# Varying a minibinder against ATP synthase subunit delta

The binder covered a mostly helical surface of ATP synthase subunit delta from *Ruminococcus*, where nonpolar side chains lay between acidic residues on one side and a mix of charges on the other.

Target sequence, possibly a single domain of the protein: MAETVGKVYSTALFELCTEQDKLESVFGGFTDFDELMRTDDCADYIKFLSSPLIAGREKAESLNTVFGGRLEGLLLDFLCLVAEKGRADRLGEIYAEFRQMYNDKKNILEVTAITASPLSAELRKRLTDKLSKSTGRSIVLTEEVDKSIIGGIVVRYGNTELDSSVRTRLDKLKAQITNTIA

Starting minibinder, 68 residues long: MSQEELDQARAEFAQGFTEDPDDMIEMKKEAQAFLRANGVSNADVLRFSADLHVDWLAYVAHQRRLRQ

Modelled complex:
Amino acid sequence: MAETVGKVYSTALFELCTEQDKLESVFGGFTDFDELMRTDDCADYIKFLSSPLIAGREKAESLNTVFGGRLEGLLLDFLCLVAEKGRADRLGEIYAEFRQMYNDKKNILEVTAITASPLSAELRKRLTDKLSKSTGRSIVLTEEVDKSIIGGIVVRYGNTELDSSVRTRLDKLKAQITNTIA
Amino acid sequence: MSQEELDQARAEFAQGFTEDPDDMIEMKKEAQAFLRANGVSNADVLRFSADLHVDWLAYVAHQRRLRQ
């Protein structure tokens, strides 16, 4: 049932955005909103929006004051609704569900590439092209640097992990030595 | 549409509830299209869609309880 709360609100927004041809502007604004709300500077604002002691009208007035003219009106109406329903603490979940629907509609696959050092622009393009060809989807690549893998690359998307790291190769060698001795 | 009319429309859509989540997805699309065709504001359409979905979750939970 936890997923159903996210689905209730994300589906309502997604379908209306699509019907009104506002999906790109709403998704862009919701992405910006989600990023802003994750900052430490906004922790108190989320507590305000989530408080059962604050009237829904007061929350809506604050959202309109802070974000009026900066967000698509449909998105702002939606944020006011979520806050009025006392669900503002679930906005991260709602955004994640909305983003998944957006990506599915646009045939986008979000991929995380974990490397020991930053990828060059050339290697980033080669990886993106290879993944796009392999999956038949448009790739949005997020890069993470993790020196503990020593070298190589780990690629994650959905439930799939393709681990070509030096760390994993060494761990497999260590395991083979252990099993041979044992 | 007045709030009374919206409440009545939501009740009428609810008469068609099934436990199949694919039917609910289609019902929400139909409801949104109906309301937009009748000039309902975006804020009221969003509220209606969310309230209808919540009503469906209660319906499903009730149906499962009856089978226990």

All structures and effects described here were computed from models of the interface, and none was measured. Each round began from the best design so far and was compared with it.

## The nonpolar centre and its flanks

Round 1 made the change S49D in the binder's third helix, where Ser49 only grazed target Ala12. Predicted binding was greatly reduced, and the variant could not be placed reliably on the target. The cost of burying a charge beside a nonpolar surface was a plausible cause.

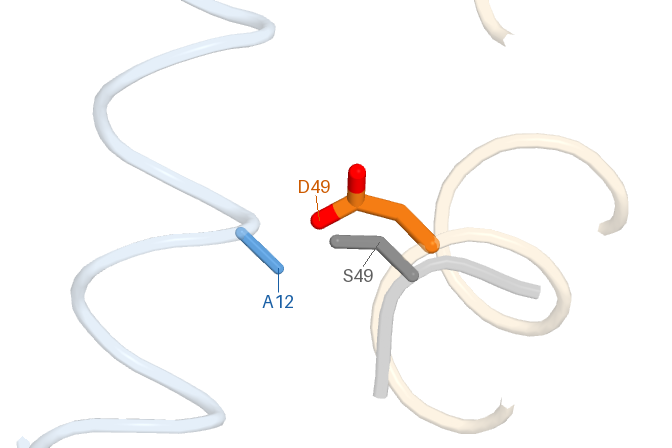
S49D is shown near target Ala12, with the old side chain gray, the new one orange and target residues blue. The close-ups each come from a single predicted structure, whose polar contacts are dashed; the description keeps to bonds found in a majority of the models.

Round 2 combined Q32V in the second helix with V54D in the third. Gln32 had brushed target Glu15 and Leu16, while Val54 had rested on target Val8. Predicted binding was greatly improved, and both changes were carried forward.

Val32 packed against target Glu15 and Leu16, and Asp54 formed salt bridges with target Lys85 and Arg87. The binder also shifted, bringing its Ile25, Lys29 and Ala50 against target Lys7, Thr11 and Leu81, respectively, while losing some contacts early in the third helix. Closer packing and complementary charge may both have helped, but neither change was tested alone.

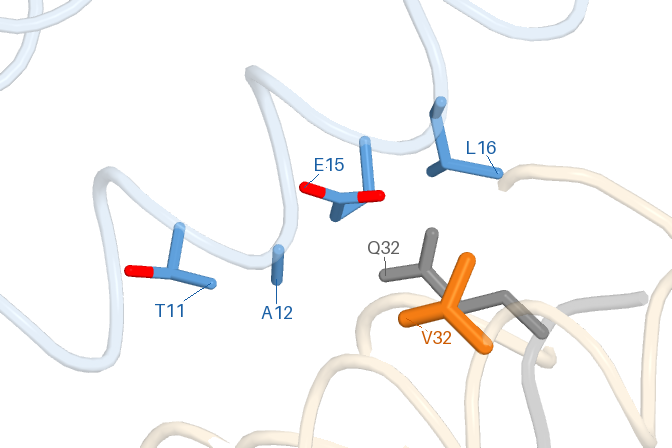
Q32V is shown with target Thr11, Ala12, Glu15 and Leu16.

Round 3 tried S49Y at the serine that lightly touched target Ala12. The predicted effect was strongly negative. The tyrosine lay against target Val8, Thr11 and Ala12, but other contacts rearranged, and binder His53 lost its hydrogen bond to target Thr4. Together with the aspartate result, this suggested that the position had little room for anything larger than serine.

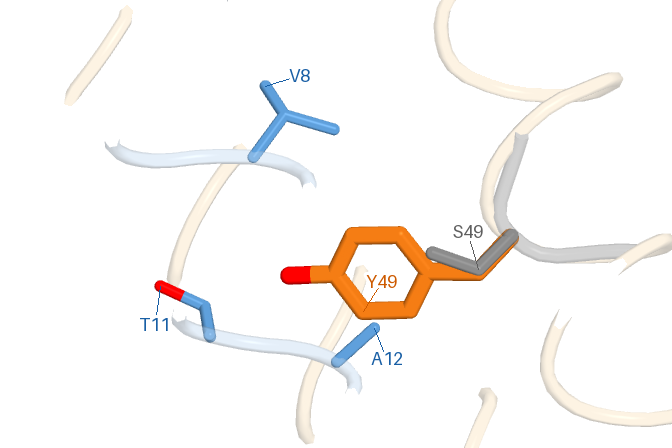
S49Y is shown with target Val8, Thr11 and Ala12.

Round 4 paired P21T and R36H at opposite ends of the second helix. Pro21 had skimmed target Thr4, and Arg36 had lain against target Leu16 and made a salt bridge with Glu19. Predicted binding was sharply reduced. Thr21 packed against target Thr4, while His36 met target Glu19 and Gln20 without a salt bridge. The loss of proline's rigidity or a poor fit of the histidine ring could have been responsible.

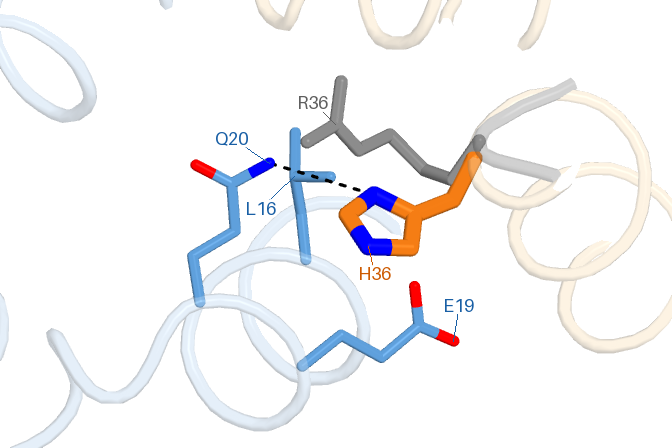
R36H is shown with target Leu16, Glu19 and Gln20.

## Around target Val8 and Tyr9

Round 5 introduced V32Y and H53I. Val32 had contacted target Glu15 and Leu16, while His53 had hydrogen-bonded to target Thr4 and covered Val5 and Val8. The predicted effect was large and negative, and no dependable bound arrangement emerged. Tyrosine may have been too broad for its site, and isoleucine could not supply the histidine's hydrogen bond, but their effects could not be separated.

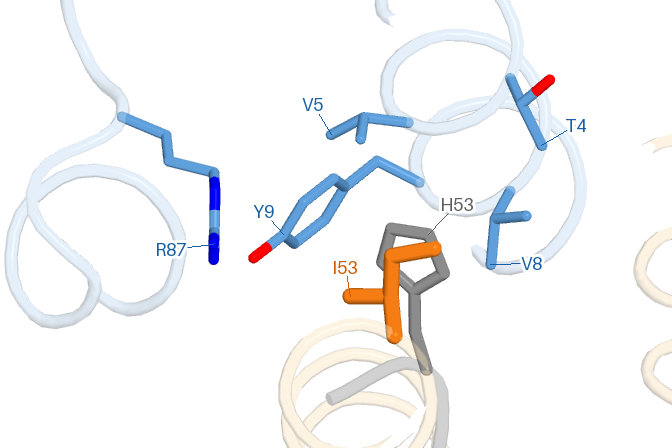
H53I is shown with target Thr4, Val5, Val8, Tyr9 and Arg87.

Round 6 made M24V and H53E, replacing a methionine that just reached target Val8 and the histidine that bonded to target Thr4. Predicted binding was reduced. Val24 had no consistent contact, and Glu53 lay against target Val8 and Tyr9 without the bond to Thr4. This again suggested a role for the histidine, although both of its replacements had come with another change.

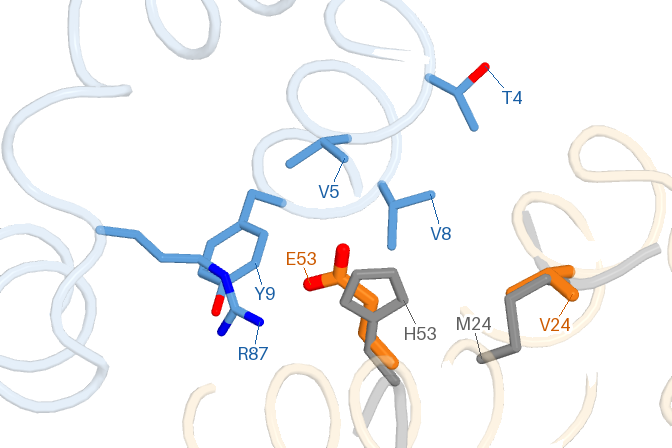
H53E and M24V are shown with target Thr4, Val5, Val8, Tyr9 and Arg87.

Round 7 placed A50P and L57K in the third helix. Ala50 had nestled against target Tyr9, Leu81 and Lys85, and Leu57 against target Met1. Predicted binding was greatly reduced, and the binder's placement became uncertain. Proline lacks the backbone hydrogen that helps hold a helix together, so distortion was a likely cause, though the lysine may have contributed.

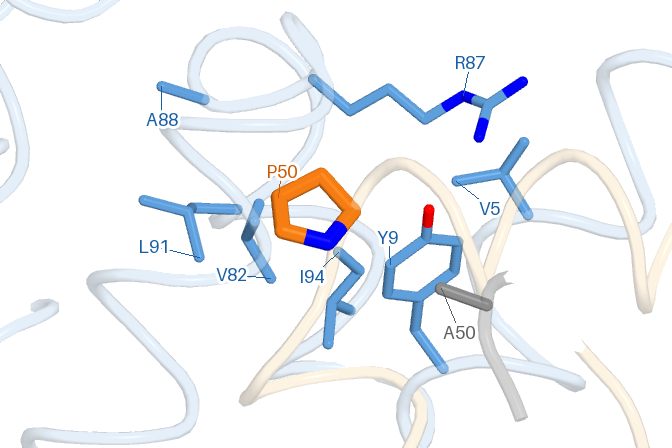
A50P is overlaid on the earlier design's pose, near target residues including Val5, Tyr9 and Arg87.

Round 8 tested K28V in the second helix, where Lys28 had leaned on target Val8. Predicted binding was improved, and the change joined Q32V and V54D in the best design so far. Val28 touched both Val8 and Ala12 of the target, while binder Ile25 gained contact with target Thr11, and binder Leu46 with target Ala12. A compact nonpolar side chain probably suited this patch better than a long, charged one.

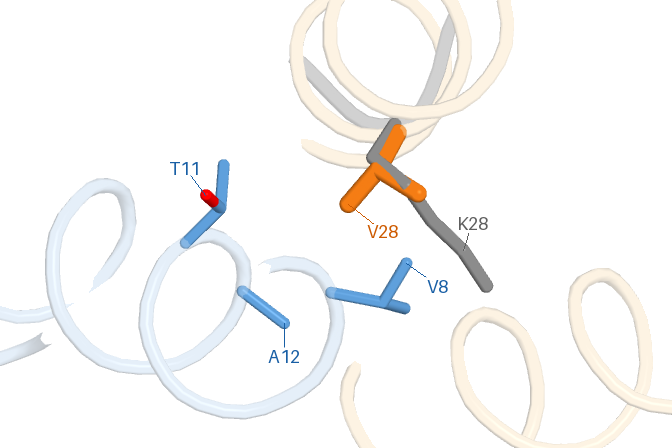
K28V is shown with target Val8, Thr11 and Ala12.

Round 9 combined S49W and A50D. Ser49 had made glancing contact with target Val8 and Ala12, and Ala50 had sat against target Tyr9, Leu81 and Lys85. The pair had a strongly negative predicted effect. Trp49 covered target Val8, Tyr9 and Ala12, while Asp50 hydrogen-bonded to target Tyr9 and formed salt bridges with Lys85 and Arg87. However, binder Leu46, Arg47 and Asp51 all lost contacts. Crowding by the tryptophan, or partial burial of the aspartate, may have outweighed the new interactions.

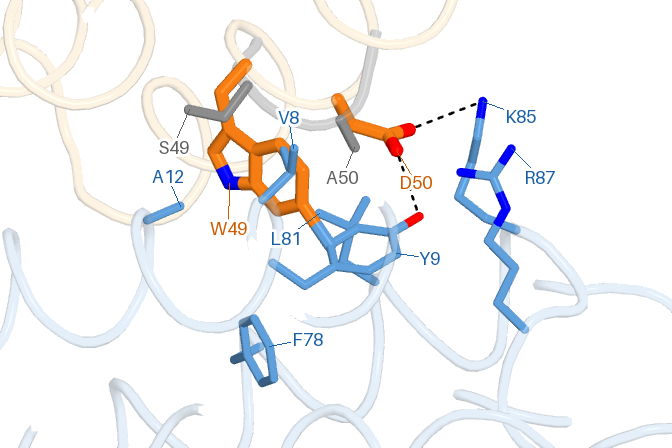
A50D and S49W are shown with target residues including Val8, Tyr9, Ala12, Lys85 and Arg87.

## The rim of the interface

Round 10 made L57Q and V60Y toward the end of the third helix. Leu57 had grazed target Thr4 and Arg87, and Val60 had touched target Met1. Predicted binding was essentially unchanged, so neither change was kept. Gln57 hydrogen-bonded to target Arg87 and the backbone of Met1, but Tyr60 found no stable partner and binder Trp56 lost contact with that methionine. The gains and losses may have cancelled.

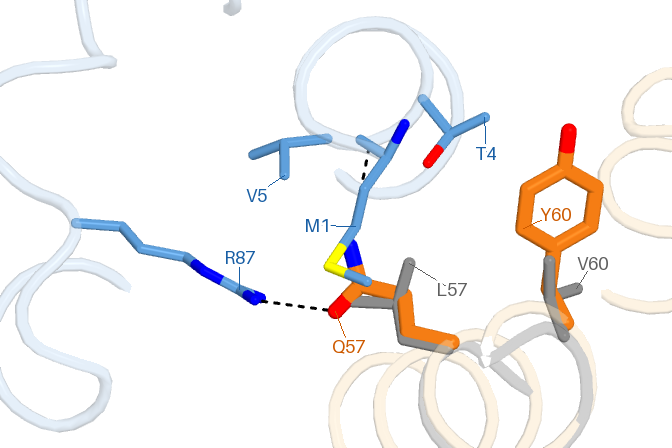
L57Q and V60Y are shown with target Met1, Thr4, Val5 and Arg87.

In round 11, I25Q replaced a second-helix isoleucine lying across target Lys7, Val8 and Thr11. The predicted effect was about neutral. Gln25 touched only the threonine, but added a hydrogen bond to it that perhaps offset the lost packing.

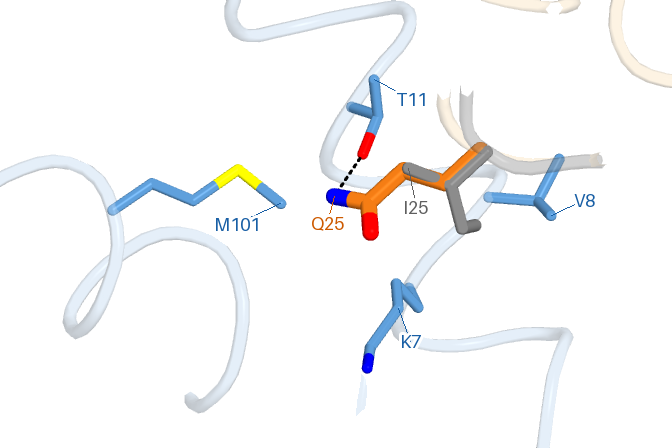
I25Q is shown with target Lys7, Val8, Thr11 and Met101.

Round 12 brought together D51E and V60R. Asp51 had formed a salt bridge with target Lys85, and Val60 had rested on target Met1. Predicted binding stayed about the same. Neither new side chain held a lasting contact, which suggested that the original interactions contributed little.

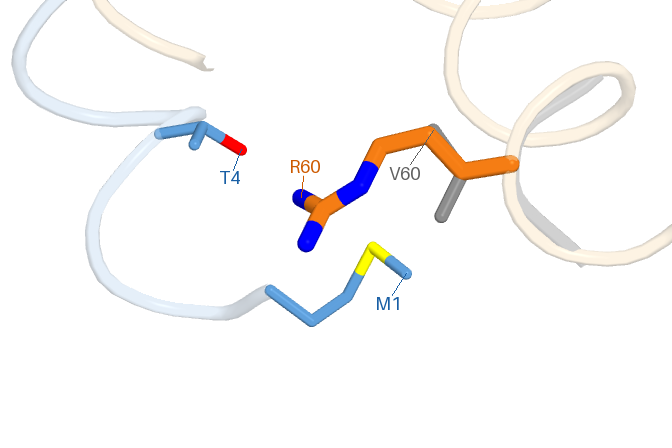
V60R is shown with target Met1 and Thr4.

Round 13 tested R36V, removing the arginine that touched target Leu16 and paired with Glu19. This left predicted binding roughly unchanged. Val36 still touched target Glu19, and binder Asn42 gained packing against target Leu16 and Gln20. The salt bridge thus appeared dispensable, and its loss alone was unlikely to explain round 4.

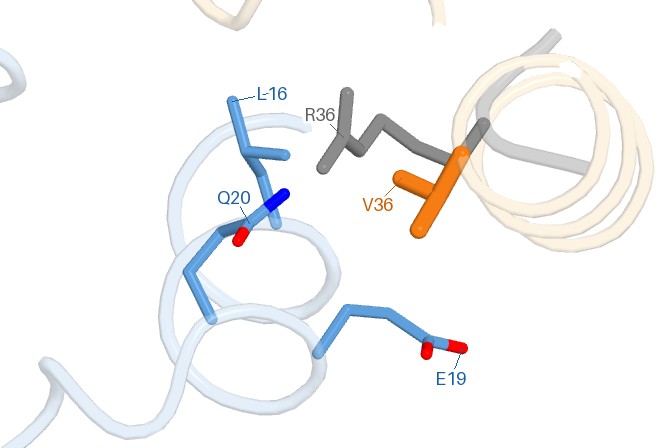
R36V is shown with target Leu16, Glu19 and Gln20.

## Between the target's helices

Round 14 introduced L46Y and A50Y in the third helix. Leu46 had contacted target Ala12, Leu16, Asp77 and Phe78, and Ala50 had met target Tyr9, Leu81 and Lys85. The predicted effect was close to neutral. Both rings spread over more of the target, with Tyr46 hydrogen-bonding to its backbone at Leu74, and Tyr50 at Tyr9. Binder Ile25 and Trp56 lost contacts, possibly offsetting those gains.

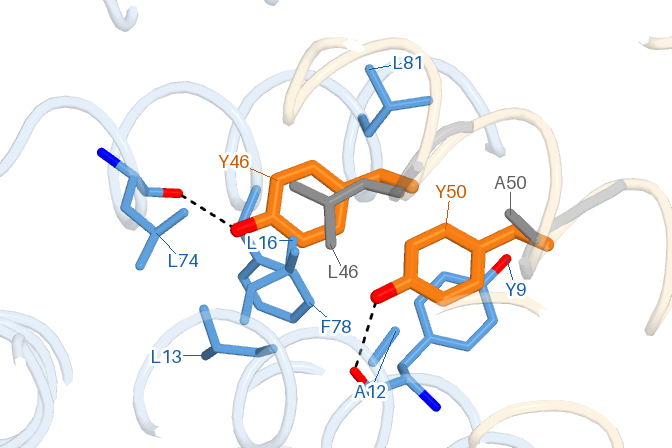
L46Y and A50Y are shown with target residues including Tyr9, Ala12, Leu16, Leu74 and Phe78.

Round 15 tried A50L alone, at the alanine facing target Tyr9, Leu81 and Lys85. Predicted binding was again about unchanged, and the leucine touched the same residues. The site apparently had room to spare, so size at this position was an unlikely explanation for the earlier proline and aspartate results.

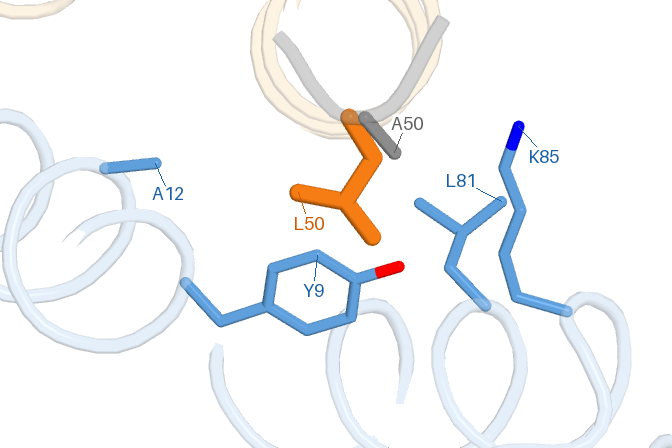
A50L is shown with target Tyr9, Ala12, Leu81 and Lys85.

## The target's amino terminus and charged edges

Round 16 made R64F near the binder's tail, where Arg64 had lain against target Met1. There was no clear predicted effect. Phe64 made no persistent contact, suggesting that this position carried little of the interface.

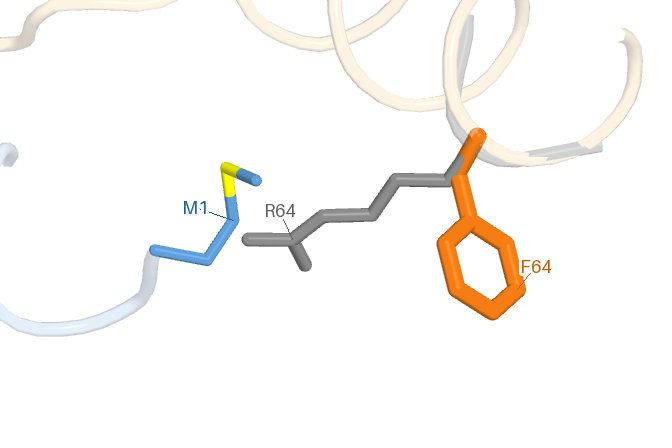
R64F is shown with target Met1.

Round 17 paired V32K and D51K. Val32 had packed against target Glu15 and Leu16, and Asp51 had bridged to target Lys85. Predicted binding remained much the same. Lys32 preserved the packing and added a salt bridge to target Glu19, while Lys51 had no settled partner. Lysine's flexible hydrocarbon stem may have stood in for valine.

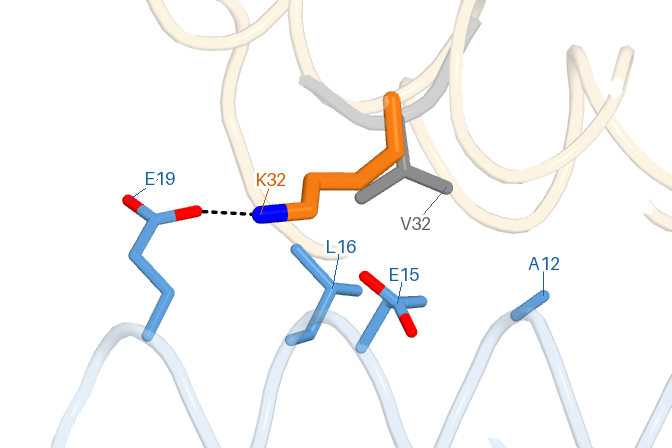
V32K is shown with target Ala12, Glu15, Leu16 and Glu19.

Round 18 tested R64K at the arginine resting on target Met1. The predicted effect was about neutral. Lys64 scarcely reached the methionine, consistent with a minor role for this contact.

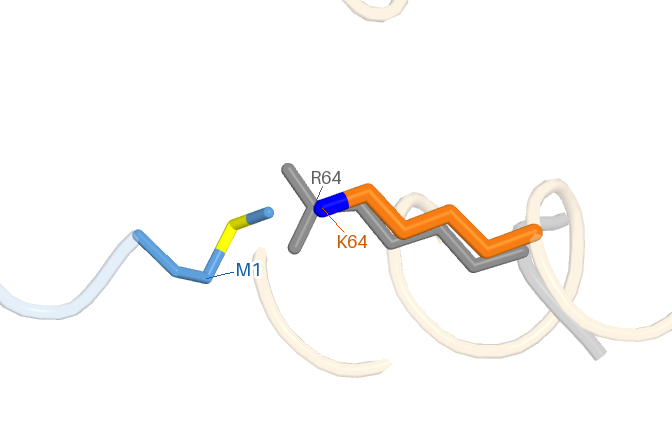
R64K is shown with target Met1.

## The whole interface

The best design overall came from round 8 and carried Q32V, V54D and K28V. Its predicted binding was greatly improved over the start, and its interface was modelled with confidence.

Its sequence: MSQEELDQARAEFAQGFTEDPDDMIEMVKEAVAFLRANGVSNADVLRFSADLHDDWLAYVAHQRRLRQ

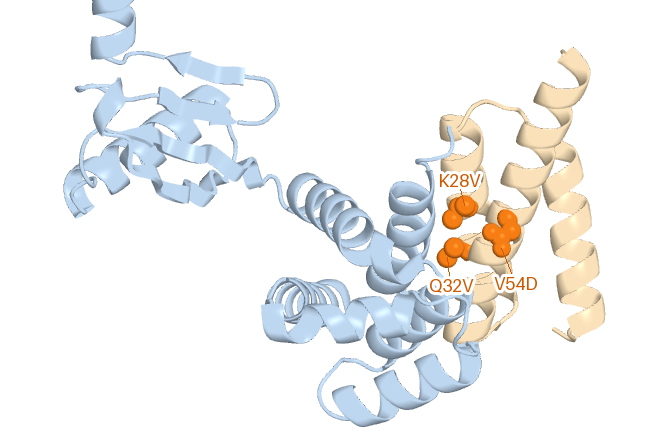
The whole complex is shown with the target pale blue, the binder pale orange and the side chains that differ from the start as orange spheres.

On the binder's second helix, the predictions favored compact nonpolar side chains: Val28 against target Val8 and Ala12, and Val32 against target Glu15 and Leu16. On the third, they favored acidic Asp54 facing target Lys85 and Arg87. Only the benefit of Val28 was isolated, since the other two came as a pair.

The predictions also favored keeping a small residue at binder position 49 and, less certainly, the hydrogen-bonding His53. Binder Leu46 and Ala50 packed between the target's helices, where larger side chains were tolerated without gain. Binder positions 25, 36, 51, 57, 60 and 64 each accepted at least one replacement.

The clearest things to avoid were bulk or negative charge at binder position 49. Paired changes also cast doubt on proline or aspartate at 50, tyrosine at 32, and the combination of P21T with R36H. Across this surface, the predictions favored side chains that fitted the available space over those that merely added contacts.